Researcher: The target is the HPr-like protein Crh from Paenibacillus: MEQTYTIQSELGIHVRPAKQIVEAAKKYPACSVFLEKDGKRVSVKSLVNVLTLGAKHGDTVTLITEGEQEAAVQDEIGAIFADIAGNHHAPGAGQ

The starting design is a 65-residue minibinder: NLPGVSPAQMRRLMRILDRKADEMVRDLQRRYGPDASNPEAVARVKARIVRMARRGIAALVRANQ

Folding the sequences together gives this model.
């Protein structure tokens, strides 16, 4: 399951949302959770991976979930991204 | 893509690095608040995390030679 976000924050994915993303992803051990930017895919169950992804203002990132409860994970982490993107995610637009 | 490094070894290293990164982020949040919105301080912590990760990976590669 995949959804795409454009980063609207001038700070990119800064420390508070990065921690929120990692904590949310760790709640679902039977679901693989990745972020992809510029062809690089990293697990978001690692704080180092999220903070060092290099997502900047204007970058497009893709949230990828595979496994159990992948839709719930998309919704929870997508809400964190909507906050950094400055817009609510569109539930039908990425499906 | 690292010679001689198994996925299990990489996962173990990443757990150590993540614990250390979490400590650095908590310290940053204590100094600058929970949003830690100072761009220069955030950039310095991110750079420190990158260097730490590079050193840890290099040490793991050396240990497997």
């Amino acid at each position: 399951m995949e959804q795409t976000y454009t980063i609207q924050s001038e700070l990119g994915i800064h420390v508070r949302p990065a921690k929120q993303i990692v904590e949310a992803a760790k709640k679902y051990p039977a679901c693989s959770v990745f972020l992809e930017k510029d062809g690089k895919r990293v697990s978001v169950k690692s704080l180092v991976n999220v903070l060092t992804l290099g997502a900047k203002h204007g970058d497009t990132v893709t949230l990828i979930t595979e496994g159990e409860q992948e839709a719930a994970v998309q919704d929870e982490i997508g809400a964190i991204f909507a906050d950094i993107a400055g817009n609510h995610h569109a539930p039908g637009a990425g499906q | 893509n690292l010679p001689g490094v198994s996925p299990a070894q990489m996962r173990r290293l990443m757990r150590i690095l993540d614990r250390k990164a979490d400590e650095m982020v908590r310290d940053l949040q204590r100094r600058y608040g929970p949003d830690a919105s100072n761009p220069e301080a955030v950039a310095r912590v991110k750079a420190r995390i990158v260097r730490m990760a590079r050193r840890g990976i290099a040490a793991l590669v050396r240990a497997n030679q």

Where do they meet?

Modeller: The binder lays two helices and their connecting loop against Crh. The site includes hydrophobic V15, L47, V48 and L51, polar S46 and T52, and positively charged R16 and K19. All structures and outcomes here are computed, with predicted interface quality standing in for measured affinity. Each step makes a substitution in the best design so far, called the reference.

Researcher: How should A21->I rank against the reference?

Modeller: Far below it in predicted binding. A21, on helix 1, only grazes target L47 and V48, and with isoleucine the binder cannot be placed reliably. The surroundings are hydrophobic, but there is probably too little room for a branched side chain.

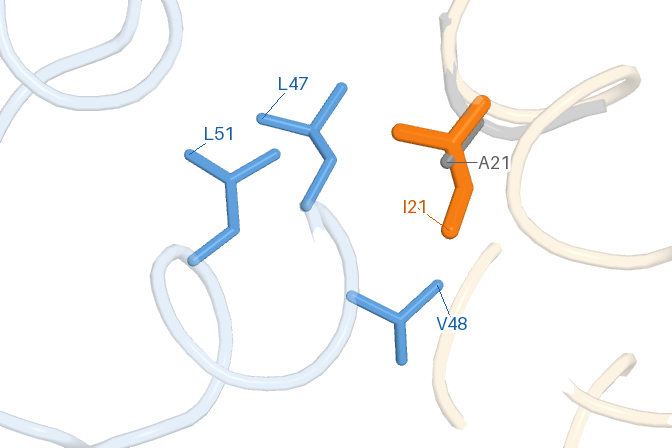
A21->I overlaid on the reference pose, with the old side chain gray, the new one orange, and target L47, V48 and L51 blue. These views use one predicted model apiece and draw its polar contacts as dashes; some don't hold up in repeat predictions, and the text doesn't count them.

Researcher: Does D35->W damage binding?

Modeller: It does; predicted binding suffers badly. The loop's D35 forms a salt bridge with target R16, whereas the variant has no dependable pose. Losing the charge, adding a large ring, or both could be responsible.

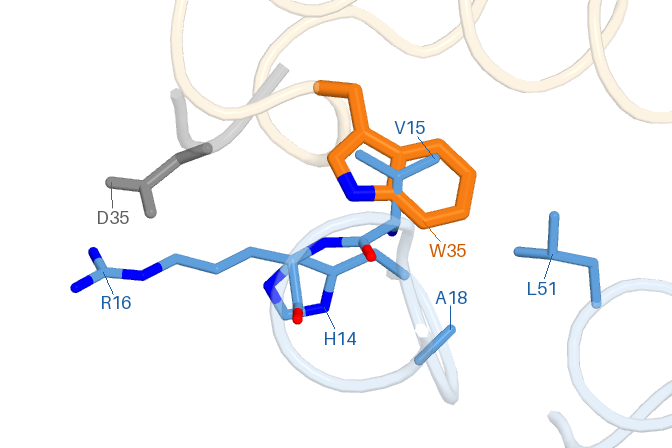
D35->W overlaid on the reference pose, near target H14, V15 and R16.

Researcher: Tighter or looser after R26->L?

Modeller: Neither, really, in the predictions, so R26 stays. Both side chains just brush target K19 from helix 1. Binder Q29 and A36 gain packing against target V15, without evident benefit.

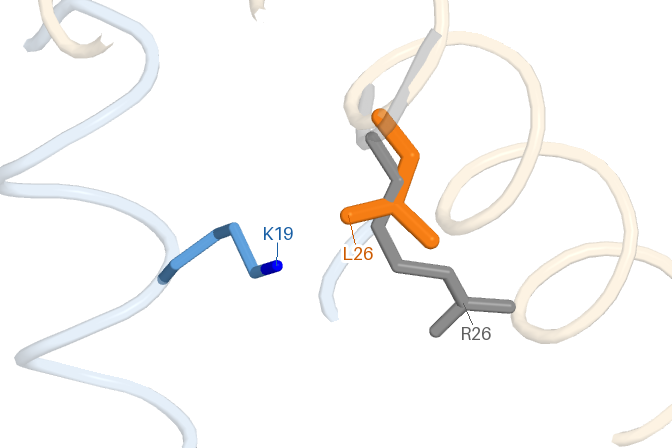
R26->L beside target K19.

Researcher: Which binds more tightly, the D18->I variant or the reference?

Modeller: The reference, by a wide predicted margin. From helix 1, D18 rests against target S46 and hydrogen-bonds to it and to the backbone of L47 and V48. Isoleucine's side chain cannot make those bonds, which may be why no convincing pose emerges.

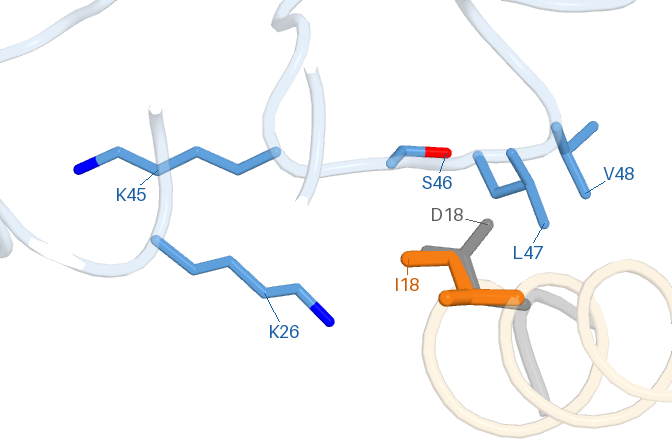
D18->I overlaid on the reference pose, near target S46, L47 and V48.

Researcher: Does I49->K retain, exceed or fall short of the reference's binding?

Modeller: It is predicted to fall far short. I49, on helix 2, lies against target L51; with lysine, the binder's placement becomes uncertain. A charge is probably costly to bury in this hydrophobic contact.

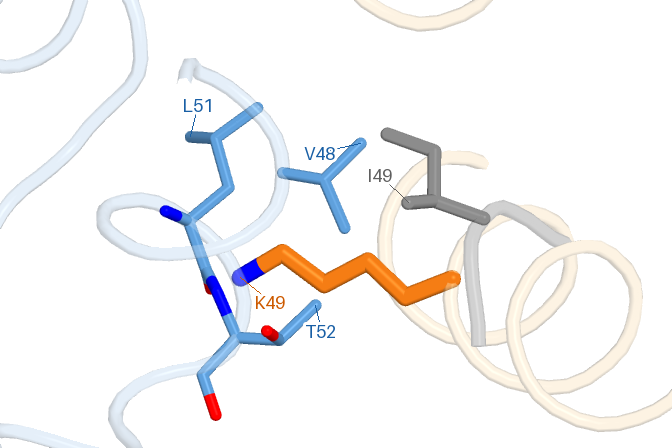
I49->K overlaid on the reference pose, near target V48, L51 and T52.

Researcher: Where does D18->E rank?

Modeller: Below the reference, as modelled. Glutamate keeps the hydrogen bonds to target S46, L47 and V48 and adds packing against L47, while binder Q29 and A36 reach target V15. These contacts don't explain the decline, though the longer side chain may make the same bonds less comfortably.

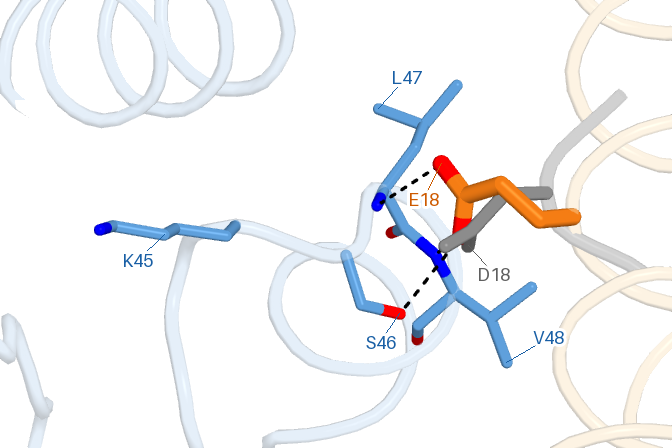
D18->E with target K45, S46, L47 and V48.

Researcher: Assess whether R26->W harms binding.

Modeller: It does; computed binding weakens. Arginine's glancing contact with target K19 disappears, and tryptophan finds no lasting partner. Since leucine is tolerated here, the ring seems a likelier problem than the lost charge.

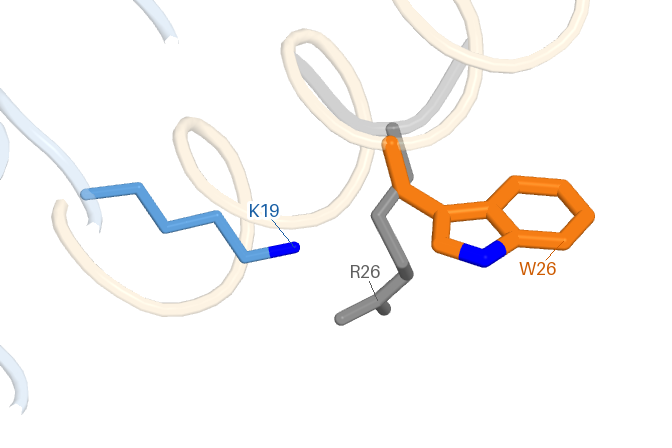
R26->W beside target K19.

Researcher: Is binding tighter or looser with the binder's K46->S?

Modeller: Tighter, by prediction, and this becomes the reference. Lysine on helix 2 leans on target L51, whereas serine hydrogen-bonds to the backbone of target V15. Binder D35 gains a backbone hydrogen bond to target R16, and binder V50 meets target L51, although binder V25 loses its packing against target K19. The small polar side chain may let the binder settle differently.

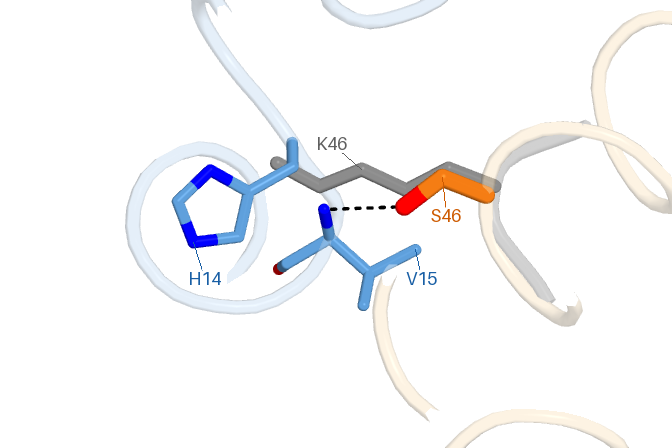
K46->S near target H14 and V15, with the old binder overlaid on the new pose.

Researcher: Compare A36->M with that reference: which binds more tightly?

Modeller: The variant is expected to, so M36 is carried forward. Alanine in the loop has no consistent contact, while methionine reaches target R16. Arginine has a hydrocarbon stem beneath its charged tip, a plausible surface for a flexible nonpolar side chain.

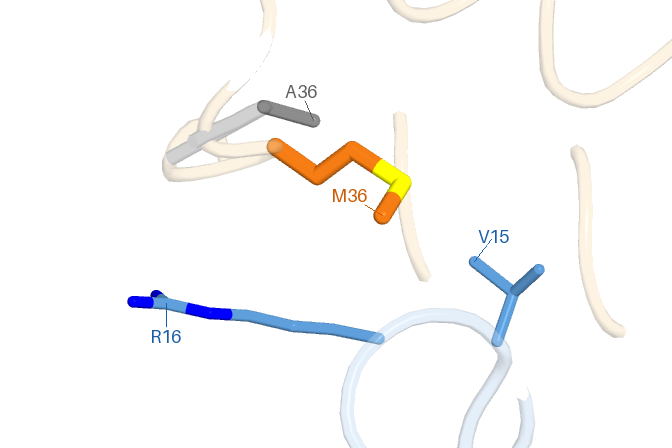
A36->M with target V15 and R16.

Researcher: Does I49->F match the reference, exceed it or fall short?

Modeller: It falls far short in modelled binding. The ring keeps target L51 and adds V48, and binder A21, M24 and A43 gain contacts too. But binder D18 loses its packing against target S46 and its bonds to the L47 and V48 backbone. The extra bulk seems to shift the binder off that polar anchor.

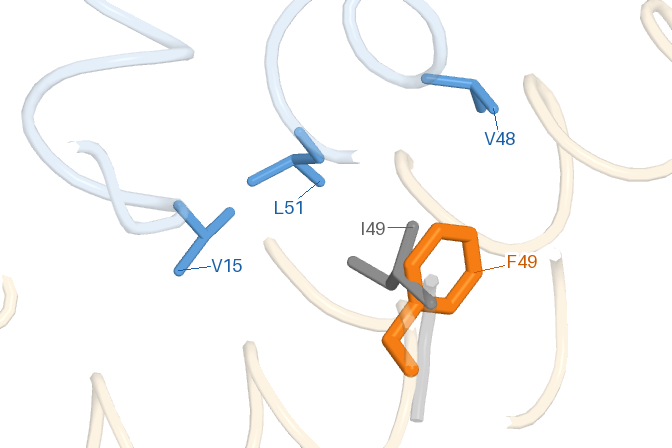
I49->F with target V15, V48 and L51.

Researcher: How should M36->E be ranked?

Modeller: Far below the reference, by prediction. Glutamate might seem suited to target R16, yet it holds no steady contact where methionine packs, and binder D35 loses its backbone bond to that arginine. Binder A21, V25 and P39 pick up packing elsewhere, which apparently cannot compensate.

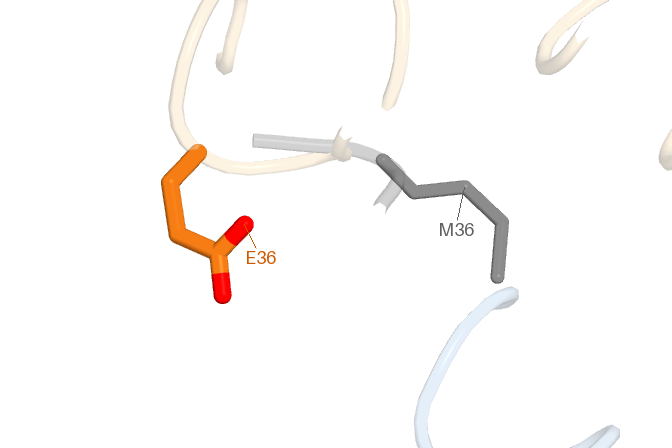
M36->E, with the old binder overlaid on the new pose and no target residue close enough to draw.

Researcher: Is D18->N damaging?

Modeller: It is; predicted binding suffers. Asparagine preserves the hydrogen bonds and packing around target S46, L47 and V48, though binder V50 loses its contact with target T52. A neutral amide probably accepts those bonds less strongly than a charged carboxylate.

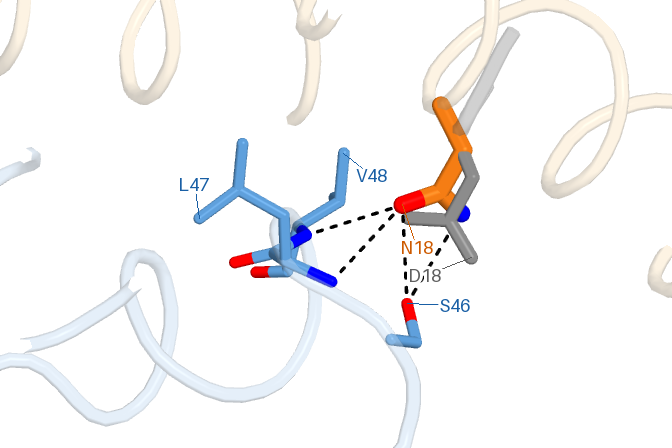
D18->N with target S46, L47 and V48.

Researcher: Tighter or looser after V25->K?

Modeller: Much looser, as computed. Valine on helix 1 lightly touches target V15 and L47, and the lysine variant has no trustworthy pose. A long, positive side chain may suit neither those hydrophobic neighbours nor nearby target K19.

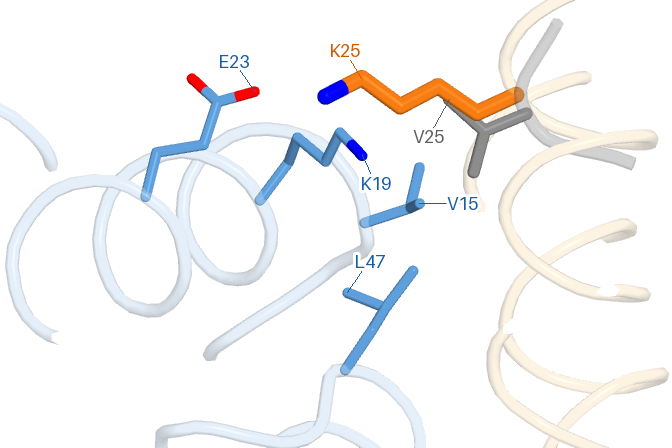
V25->K overlaid on the reference pose, near target V15, K19, E23 and L47.

Researcher: Between A53->Y and the reference, which holds the target more tightly?

Modeller: The reference is predicted to, by a long way. Alanine on helix 2 skims target V48 and T52, while tyrosine packs against both. The added contact doesn't account for the drop; crowding is one possibility.

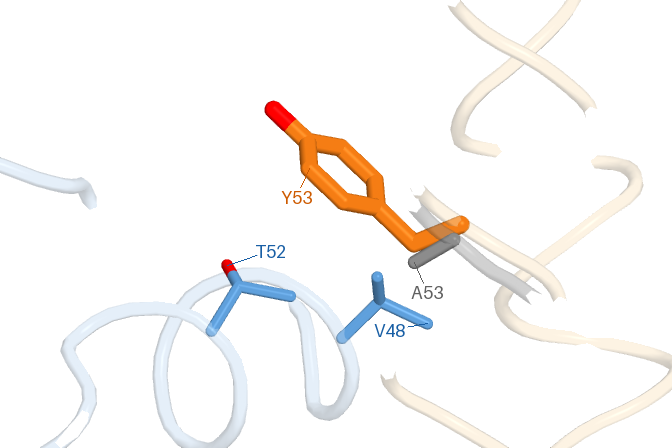
A53->Y with target V48 and T52.

Researcher: Does D18->V retain the reference's binding, exceed it or fall short?

Modeller: It falls far short in the predictions. Valine makes none of aspartate's hydrogen bonds and scarcely reaches target S46 and V48. Binder V50 also loses its packing against target T52. Similar size appears to be no replacement for oxygens that can accept bonds from backbone NH groups.

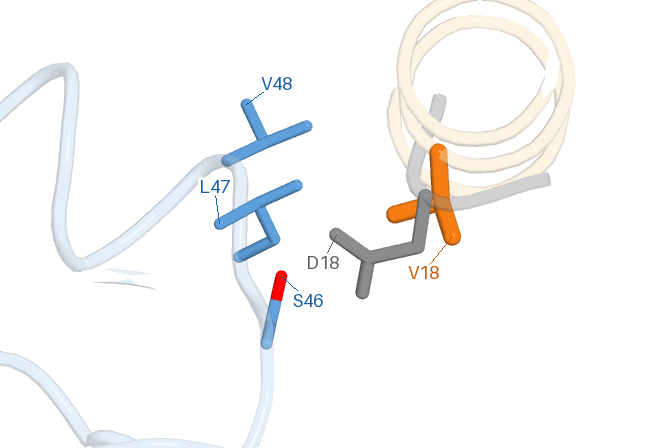
D18->V with target S46, L47 and V48.

Researcher: Where should I57->F rank?

Modeller: Above the reference in predicted binding, so this step is kept. Isoleucine on helix 2 has no persistent target contact, while phenylalanine just reaches target V48 and T52. The ring may shelter the edge of that patch, though so light a contact is only a partial explanation.

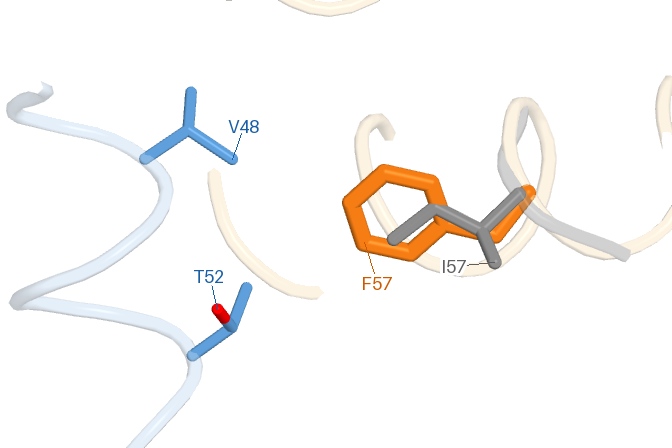
I57->F with target V48 and T52.

Researcher: Does V42->N hurt binding?

Modeller: It doesn't; modelled binding is stable, and the reference keeps V42. This helix 2 position trades packing against target H14 for target V15, which binder M36 now meets as well. The exchange appears roughly even.

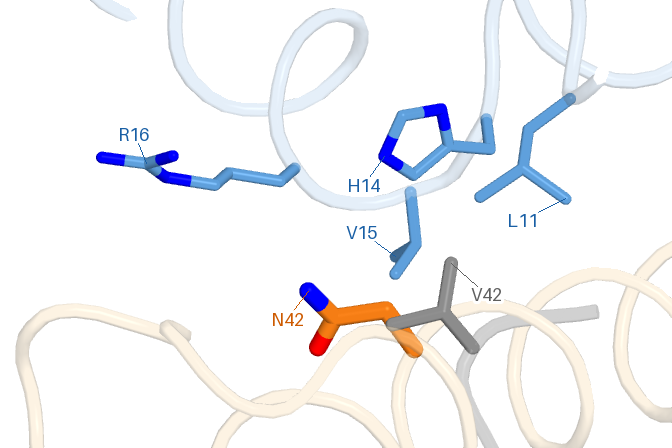
V42->N with target L11, H14, V15 and R16.

Researcher: Does P39->L make binding tighter or looser?

Modeller: Neither, by prediction, so P39 remains. Leucine at the start of helix 2 turns a faint touch on target L11 into real packing. L11 lies in a loop, where extra contact may be worth little.

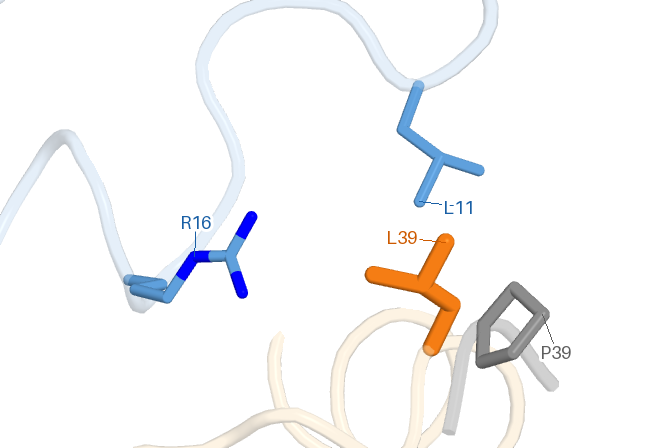
P39->L with target L11 and R16.

Researcher: With D18->I made in the current reference, which of the two binds more tightly?

Modeller: The reference, by a large computed margin. Isoleucine still rests on target S46, but the hydrogen bonds to S46, L47 and V48 are gone, along with packing against V48. The substitutions kept elsewhere apparently do not make aspartate dispensable.

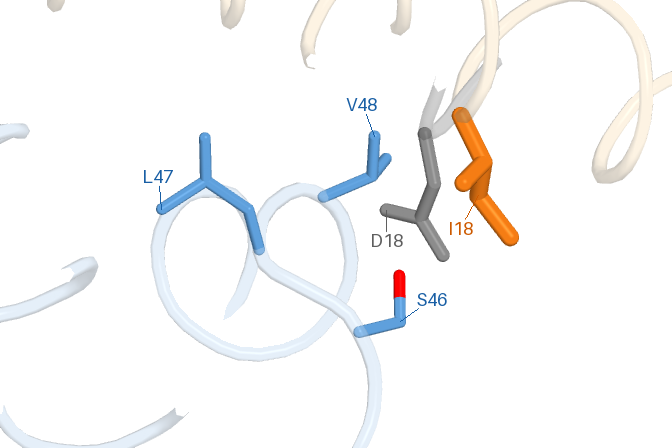
D18->I with target S46, L47 and V48.

Researcher: Which design is best overall?

Modeller: The one combining K46->S, A36->M and I57->F. It ranks far above the start in predicted binding, and its interface is modelled with confidence. Its sequence is: NLPGVSPAQMRRLMRILDRKADEMVRDLQRRYGPDMSNPEAVARVSARIVRMARRGFAALVRANQ

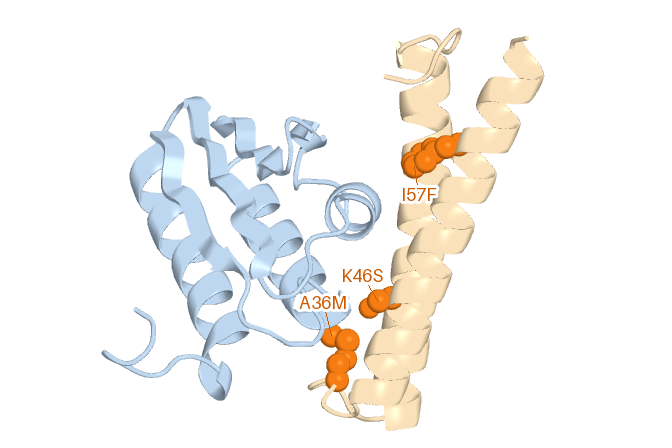
The final complex, with the target pale blue, the binder pale orange, and binder side chains M36, S46 and F57 as orange spheres.

Researcher: What does this target want from a binder?

Modeller: The predictions favor aspartate at binder position 18, hydrogen-bonding to target S46 and the backbone of L47 and V48. Glutamate and asparagine lose ground there, and isoleucine and valine lose much more.

Around that anchor, they favor fitted hydrophobic side chains: binder I49 against target L51, and F57 at the edge of target V48 and T52. Binder M14, L17 and V50 also cover this patch, though no substitution tests them. Toward target H14, V15 and R16, they favor a small hydrogen-bonding serine at binder position 46, with D35 and nonpolar M36 in the loop.

They disfavor extra bulk at binder positions 21, 49 and 53, lysine at 25 or 49, glutamate at 36, and tryptophan at 26 or 35. Leucine at 26 or 39 and asparagine at 42 make little difference. Added packing alone is a poor guide to predicted binding, especially when it comes at the expense of the hydrogen bonds from binder D18 or D35.